# Editing a nanobody against glutamine--fructose-6-phosphate aminotransferase

Our target is glutamine--fructose-6-phosphate aminotransferase [isomerizing] from Bacilli, possibly a single domain of it: MQWLQQKPTQHIAVLAILASVAAELNGQSLDFDLVKELGIVANAMEALVDQKDEMEQIARDFFTVTRNAFFIGRGLDYYVCLEGSLKLKEISYIQAEGFAGGELKHGTIALIEEGTPVIALATQEHVNLSIRGNVKEVVARGANPCVISLKGLEDEGDRFVLPAVHPALAPLASVVPLQLIAYYAALHRGCDVDKPRNLAKSVTVE

Our starting nanobody, numbered sequentially along its chain, is: QVQLVESGGGLVQVGGSLRLSCVVSGSIPREYVMGWYRQAPGKRREMVADIYINDRIDYAGSVKGRFTISRDNAKKTSYLQMNNVKPEDTGVYYCRLLTGFSYWGQGTQVTVSS

Here is the predicted structure of the unmutated complex.
Amino acid sequence: MQWLQQKPTQHIAVLAILASVAAELNGQSLDFDLVKELGIVANAMEALVDQKDEMEQIARDFFTVTRNAFFIGRGLDYYVCLEGSLKLKEISYIQAEGFAGGELKHGTIALIEEGTPVIALATQEHVNLSIRGNVKEVVARGANPCVISLKGLEDEGDRFVLPAVHPALAPLASVVPLQLIAYYAALHRGCDVDKPRNLAKSVTVE
Amino acid sequence: QVQLVESGGGLVQVGGSLRLSCVVSGSIPREYVMGWYRQAPGKRREMVADIYINDRIDYAGSVKGRFTISRDNAKKTSYLQMNNVKPEDTGVYYCRLLTGFSYWGQGTQVTVSS
């Protein structure tokens, strides 16, 4: 399982998520105890790692036959979707793309084929109705939806519900399932998660 | 329109063998995953074996070395050969076809008796 220990890629992903959270916090004064809420998130992350069998089953259900996948999210969830889609692309060679929910224009939706997996993150209350509308839109085009929601925002039919954490810190929790799902998707497809092929094509990102 | 029909379940003695079959009818894509799942009473449905698009096979650790999955793509049929069965193998066995969506059979009961 050395891919979990590939520090340069994981450091970039963690830094990108922390920068996204910090950007949101810098635009607003904190109305919560950050130290307390970080402790809650740390416990949530541990609990999520303990649910690795459920993440493996999600990978079996969604990512063993597809060549394409989409990740959609609004607000902070968008940045986690970008990270999740990049990880899946890097180690499983699925053509995975992350989108803001509002970027689902007619051209983008036309790329959805019957059974195309769409992961949707629903952790932000202020955009929850909008992301739920985006899910219905892609399902109408034949997508196979996988909604991952934050406790308190879940609907019936959501595939997985994250433990309750402060929404500003939700990216730290939601990234864990996406990384595990990408890992198992690569294993199920017979990819070497420790030595990704075509590394030369993936090292030009600066 | 896609239908999966399992057969071959029944009562088997500990250490014995059974062969399960699953026939797929209807129009399906060229590329698909065939698998077998099982559910014991009071437990969650669990993966037993999968054959992936590239013919790589994955087994649950509890059945590795005892069960063998195979398929005949021309007949759209999957087989699960269960050898040296144990009491913990008792449950309902479901065939799964994955094409982008999961399709399931109705299940076939396997009961291992001592």

Every structure and binding effect here is a computed prediction, with no experiment behind it.

## 1. Positions 31 and 98

We begin with tyrosine in place of the binder's Glu31, in CDR1, and tryptophan in place of Leu98, in CDR3. Glu31 forms a salt bridge with target Arg67, and Leu98 rests against target Val65.

Predicted binding is greatly reduced, so the start remains our working design. No reliable binding arrangement emerges; lost charge pairing or added bulk could be responsible.

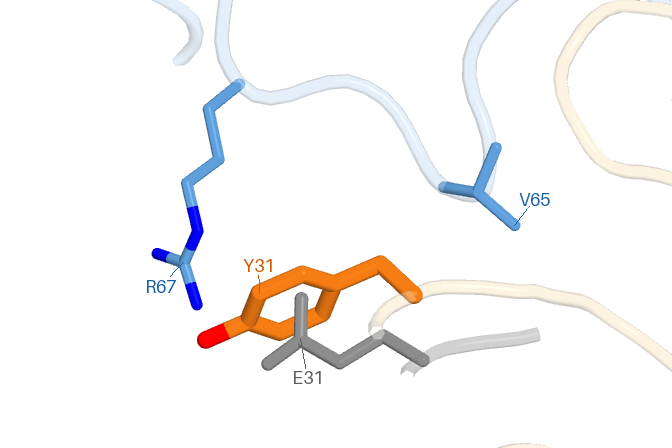
Tyrosine in place of Glu31, overlaid on the starting pose near target Val65 and Arg67, with the old side chain gray, the new orange and the target blue. Only one of the repeated predictions is pictured each time, with dashes for its possible hydrogen bonds; the discussion ignores those that don't recur across predictions.

## 2. Positions 30 and 52

Next comes serine in place of Arg30, which has no lasting contact, and leucine in place of CDR2's Tyr52, which lies against target Thr64 and His188.

Predicted binding is greatly improved, and we carry both edits forward. Ser30 stays clear, while Leu52 keeps tyrosine's partners. Binder Leu98 gains target Asp61, though binder Arg56 loses target His188. A smaller side chain may fit better at 52, but we cannot separate the edits.

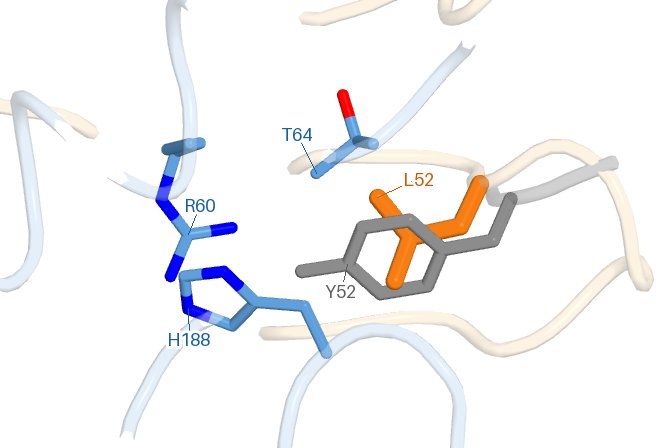
Leucine in place of Tyr52, with target Arg60, Thr64 and His188.

## 3. Positions 96 and 98

In CDR3, take asparagine in place of Arg96 and isoleucine in place of Leu98. Arg96 forms a salt bridge with target Asp61; Leu98 touches that aspartate and Val65.

This mutant is predicted to be very damaging, and we drop it. Asn96 makes no consistent contact, and Ile98 keeps only Val65. Short, neutral asparagine probably cannot replace arginine's reach and charge.

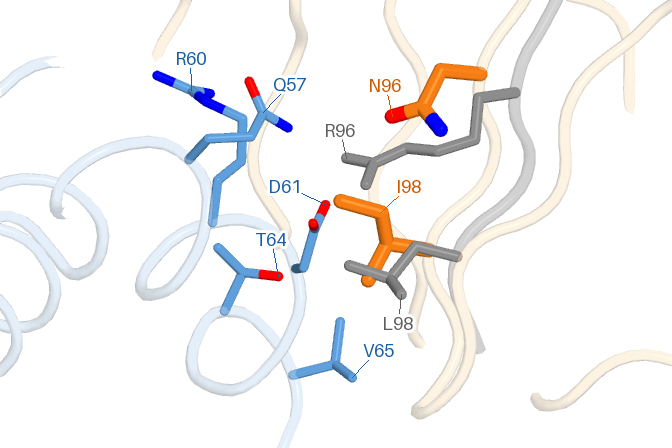
Asparagine in place of Arg96 and isoleucine in place of Leu98, around target Arg60, Asp61 and Val65.

## 4. Positions 50, 96 and 100

Now we have glutamate in place of Asp50, lysine in place of Arg96 and methionine in place of Gly100. The original residues pair with target Arg60, pair with target Asp61, and make a backbone hydrogen bond to target Asn144, respectively.

Predicted binding is sharply reduced, and the working design stands. No dependable complex forms despite the conserved charges. Perhaps the salt bridges need exact geometry, or methionine disturbs the loop.

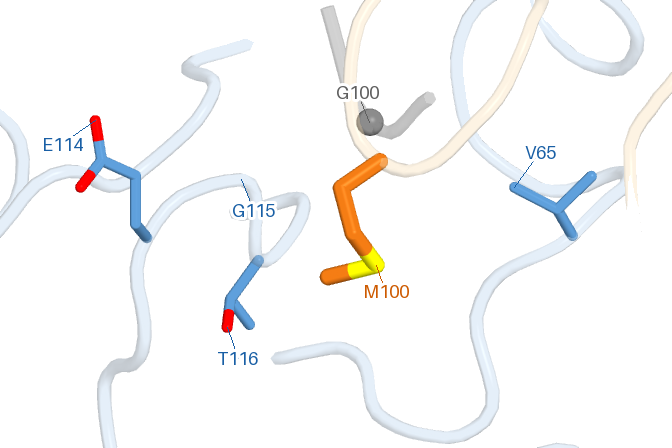
Methionine in place of Gly100, near target Val65, Glu114 and Gly115.

## 5. Positions 100 and 101

Consider leucine in place of Gly100, whose backbone bonds to target Asn144, and arginine in place of Phe101. That CDR3 ring lies across target Glu114, Gly115, Ala143 and Asn144.

The pair is predicted to be highly damaging and is set aside. Leu100 meets target Val65, Thr66 and Gly115 but loses the hydrogen bond, Arg101 only grazes Glu114, and binder Leu98 loses its contacts. This patch seems to prefer a flat ring to a flexible, charged chain.

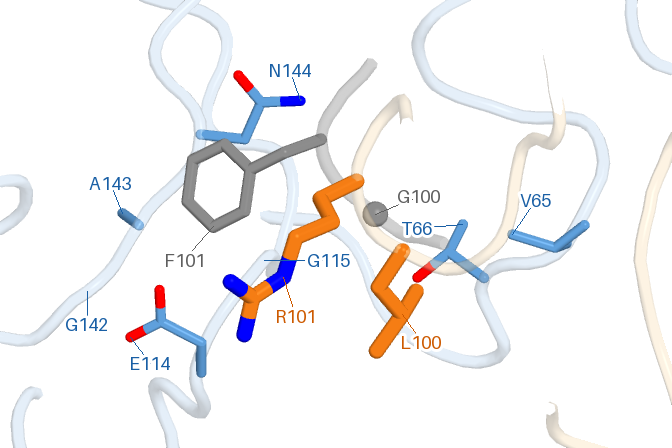
Leucine in place of Gly100 and arginine in place of Phe101, with target Val65, Glu114, Gly115 and Asn144.

## 6. Positions 52 and 98

What about isoleucine in place of both Leu52 and Leu98? The first touches target Thr64 and His188, the second target Asp61 and Val65.

Predicted binding is reduced, so the leucines stay. Ile52 keeps its partners, but Ile98 only skims the surface, and binder Tyr37 stops packing against target Gln57. Branching nearer the backbone may spoil the fit. Mutant 3 shares Ile98 and suffers more, hinting that Arg96 matters.

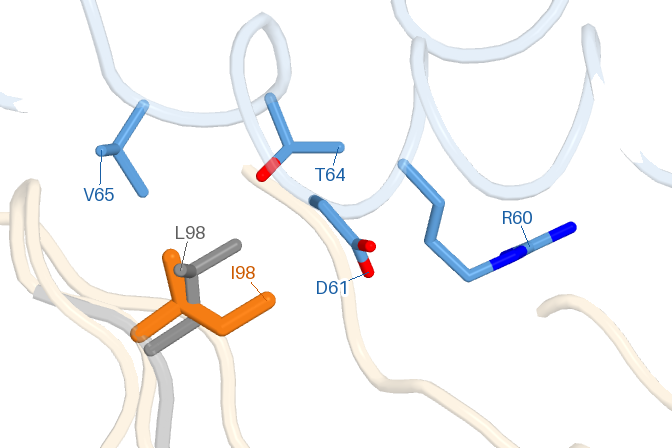
Isoleucine in place of Leu98, beside target Arg60, Asp61, Thr64 and Val65.

## 7. Positions 58 and 101

Here we put leucine in place of CDR2's Asp58, a salt-bridge partner of target Arg60, and arginine in place of Phe101, which covers the target loops around Gly115 and Ala143.

Predicted binding is greatly reduced, and neither edit stays. The nanobody finds no convincing placement, plausibly because a charge pair and an aromatic contact go together.

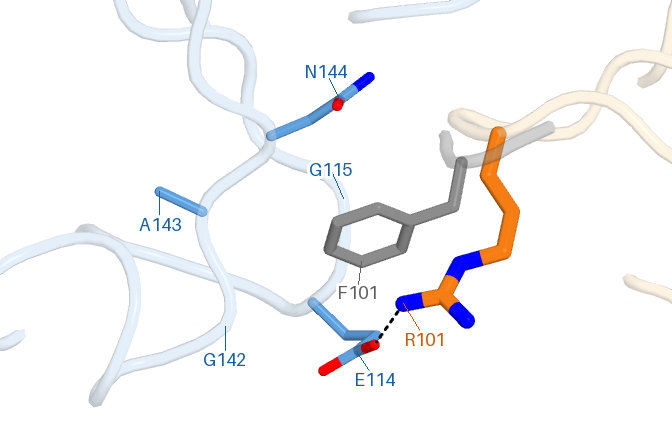
Arginine in place of Phe101, near target Glu114, Gly115, Ala143 and Asn144.

## 8. Positions 53 and 98

This mutant has leucine in place of CDR2's Ile53 and asparagine in place of Leu98. Both old residues touch target Val65, and Leu98 also touches Asp61.

The combination is predicted to be advantageous and becomes the working design. Leu53 keeps Val65, while Asn98 hydrogen-bonds to target Thr64 and the backbone of Arg60 and Asp61. Binder Asp50 also packs against Arg60. An amide can satisfy polar groups that leucine merely covers, a likely explanation, though Leu53 may contribute.

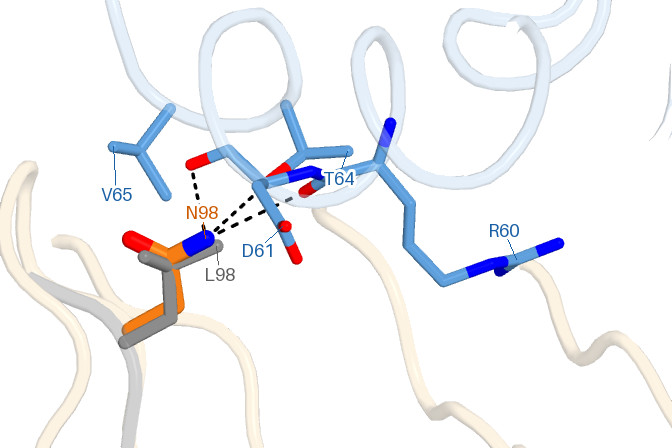
Asparagine in place of Leu98, with target Arg60, Asp61, Thr64 and Val65.

## 9. Positions 58, 98 and 101

Now try valine in place of Asp58, isoleucine in place of Asn98 and arginine in place of Phe101. Asp58 pairs with target Arg60 but lies near the like-charged Glu56. Asn98 supplies those hydrogen bonds, and Phe101 covers the Gly115 patch.

These edits are predicted to be severely damaging, and we discard them. No trustworthy complex appears. Any relief from repulsion is probably outweighed by the interactions removed.

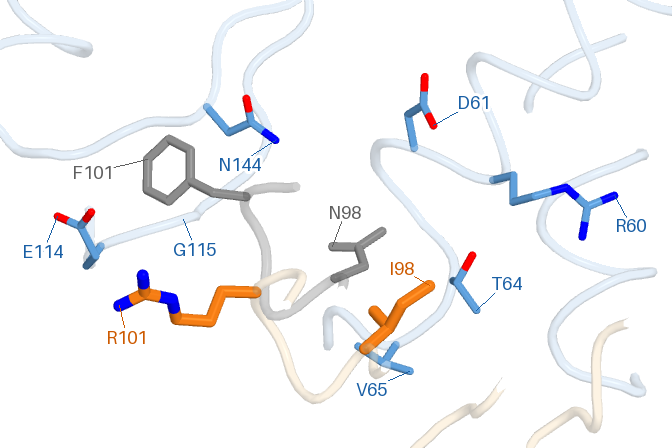
Isoleucine in place of Asn98 and arginine in place of Phe101, near target Asp61, Thr64, Glu114 and Asn144.

## 10. Positions 32, 99 and 102

We turn to asparagine in place of Tyr32 in CDR1, with isoleucine in place of Thr99 and valine in place of Ser102 in CDR3. Tyr32 and Thr99 just brush target Val65; Ser102 has no regular partner.

Predicted binding is improved, and all three join the working design. Asn32 and Ile99 still only brush Val65, and Val102 grazes target Asp61. Binder Arg96 gains a hydrogen bond to target Arg60's backbone, while binder Asp50 loses its packing there. The edited residues' contacts do not explain the gain.

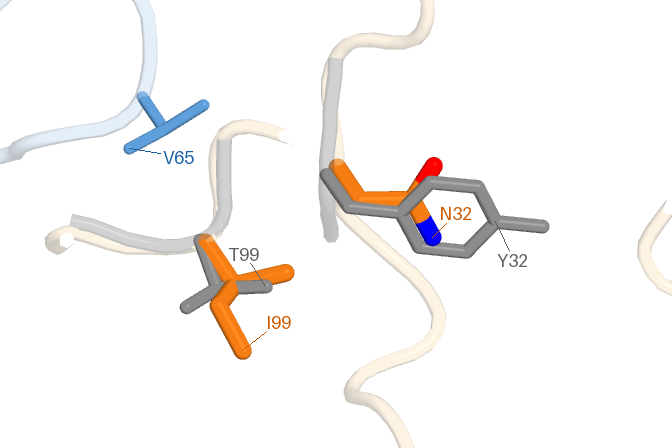
Asparagine in place of Tyr32 and isoleucine in place of Thr99, near target Val65.

## 11. Positions 56 and 98

Next is lysine in place of CDR2's Arg56 and leucine in place of Asn98. Arg56 now hydrogen-bonds to the backbone of target Leu187 and His188 and touches Gly190. Asn98 bonds to target Arg60, Asp61 and Thr64.

The mutant is predicted to be damaging, so we pass it over. Lys56 hardly reaches Leu187 and His188, and Leu98 rests on Asp61 and Val65. Both lose their hydrogen bonds, suggesting that charge or packing alone is a poor substitute.

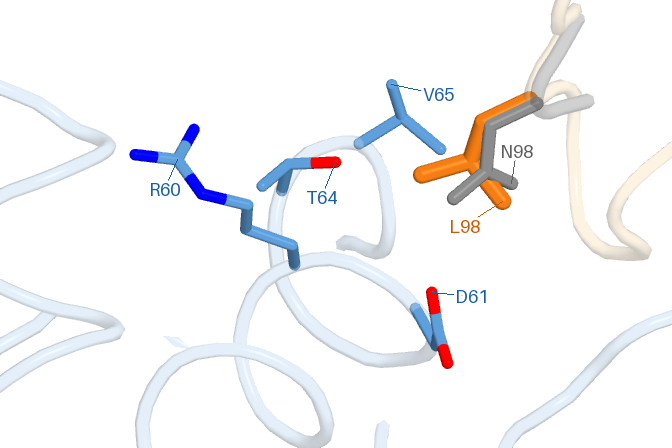
Leucine in place of Asn98, beside target Arg60, Asp61, Thr64 and Val65.

## 12. Positions 96, 100 and 101

Take asparagine in place of Arg96, proline in place of Gly100 and lysine in place of Phe101. Arg96 holds target Arg60 and Asp61, Gly100 bonds to target Asn144, and Phe101 covers the adjoining patch.

Predicted binding is heavily reduced, and we keep the working design. Asn96 disengages, Lys101 scarcely meets target Glu114, and Pro100 touches target Val65 and Thr66 without the Asn144 bond. Proline restricts the backbone and lacks an amide hydrogen, which may compound the other losses.

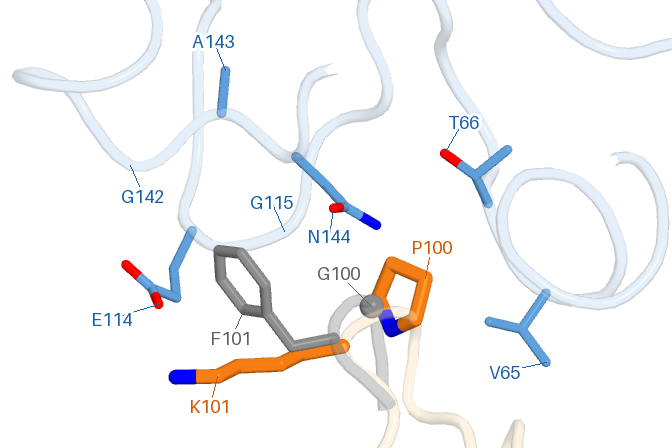
Proline in place of Gly100 and lysine in place of Phe101, with target Val65, Thr66, Glu114 and Asn144.

## 13. Positions 32, 53 and 56

Here it is aspartate in place of Asn32, tyrosine in place of Leu53 and leucine in place of Arg56. The first two now sit loosely by target Val65; Arg56 bonds to the backbone of target Leu187 and His188.

The set is predicted to be very damaging and goes no further. Asp32 stays peripheral, Tyr53 has no steady partner, and Leu56 touches target Arg189. Binder Leu52 loses His188, and binder Asn98 its bond to Thr64. Removing arginine's hydrogen-bond donors may loosen the neighbouring contacts.

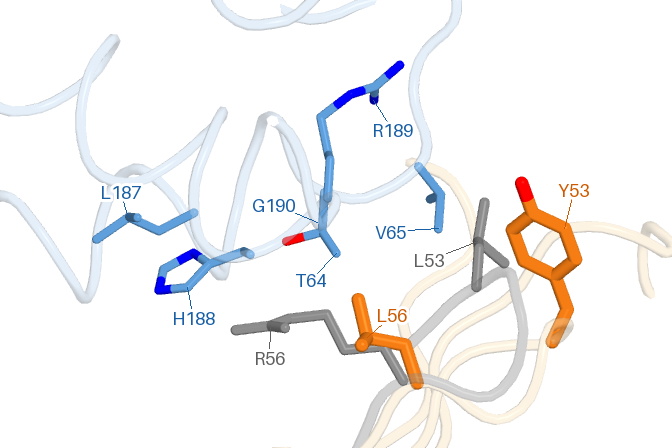
Tyrosine in place of Leu53 and leucine in place of Arg56, near target Val65, Leu187, His188 and Arg189.

## 14. Positions 31 and 52

Consider histidine in place of Glu31, the partner of target Arg67, and methionine in place of Leu52, which lies against target Thr64 and His188.

Predicted binding is essentially unchanged: the edits are tolerated, though not adopted. His31 trades the salt bridge for a hydrogen bond to target Val65's backbone, and Met52 keeps leucine's partners. Both positions appear to allow some latitude.

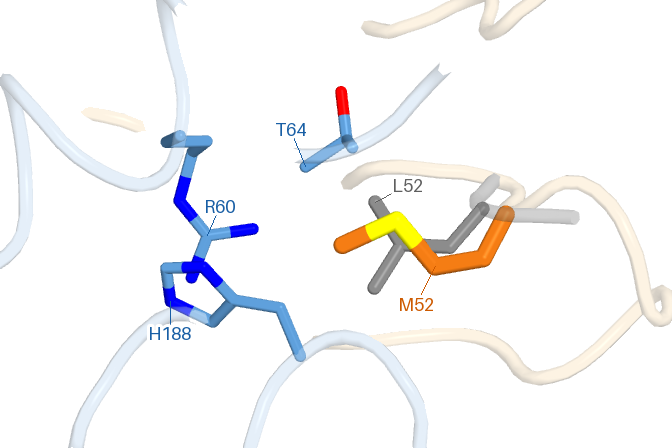
Methionine in place of Leu52, with target Arg60, Thr64 and His188.

## 15. Positions 56 and 101

Now we place tryptophan in place of Arg56, which bonds to the target helix ending around His188, and aspartate in place of Phe101, which lies against target Glu114 and its neighbours.

Predicted binding is greatly reduced, leaving the working design as it is. No credible complex forms. Tryptophan probably cannot reproduce arginine's bonds, and aspartate gives up the ring while possibly repelling Glu114.

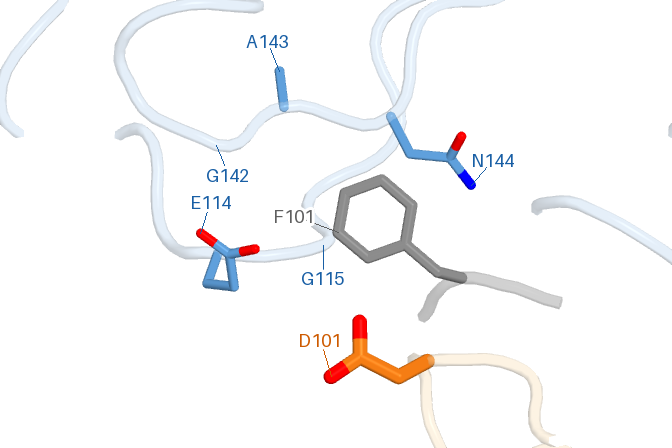
Aspartate in place of Phe101, near target Glu114, Gly115, Ala143 and Asn144.

## 16. Positions 58 and 101

This mutant has isoleucine in place of Asp58, which pairs with target Arg60, and tyrosine in place of Phe101, on the target's Gly115 patch.

It is predicted to be highly damaging, and we leave it behind. Tyr101 keeps most ring contacts and adds hydrogen bonds to target Glu114 and the Gly142 backbone. Ile58, however, meets target His188, and binder Asp50 also loses its Arg60 salt bridge. Abandoning Arg60 seems the likelier cause, though tyrosine is never tested alone.

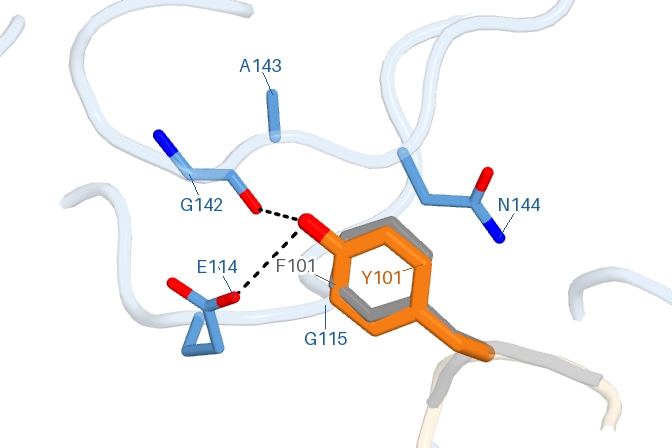
Tyrosine in place of Phe101, with target Glu114, Gly115, Gly142 and Asn144.

## What this target wants

The best design overall is mutant 10, with greatly improved predicted binding over the start and a confidently modelled interface. It carries Ser30, Asn32, Leu52, Leu53, Asn98, Ile99 and Val102.

Its sequence is: QVQLVESGGGLVQVGGSLRLSCVVSGSIPSENVMGWYRQAPGKRREMVADILLNDRIDYAGSVKGRFTISRDNAKKTSYLQMNNVKPEDTGVYYCRLNIGFVYWGQGTQVTVSS

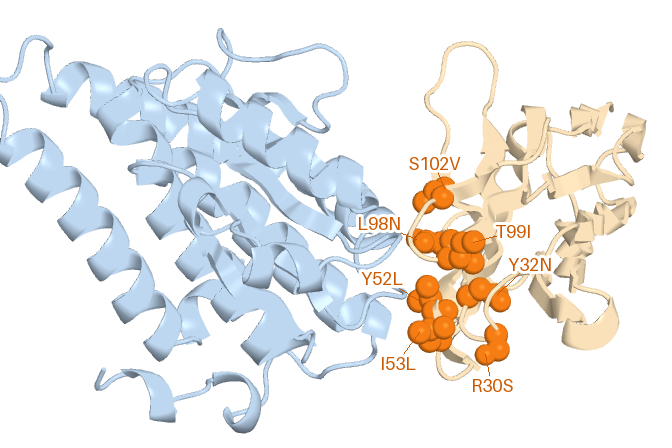
The final complex, with the target pale blue, the binder pale orange and side chains that differ from the start as orange spheres.

Because edits always come in groups, preferences at single positions are inferences. Along the target's central helix, the predictions favor complementary charges: binder Asp50 and Asp58 for Arg60, and binder Arg96 for Asp61. They favor a small amide at 98, bonding to Thr64 and nearby backbone. Binder Tyr37, Met47 and Val33, never edited, add contacts with target Gln57, Arg60 and Val65.

On one flank, they favor leucine or methionine at 52 and arginine at 56, around target His188. On the other, they favor glycine at 100 and phenylalanine at 101, against target Asn144 and the neighbouring loops. Binder Glu31 pairs with target Arg67 but appears replaceable by histidine.

The predictions argue against hydrophobic residues at 58, isoleucine at 98, replacing Arg56, Arg96 or Gly100, and any charge at 101.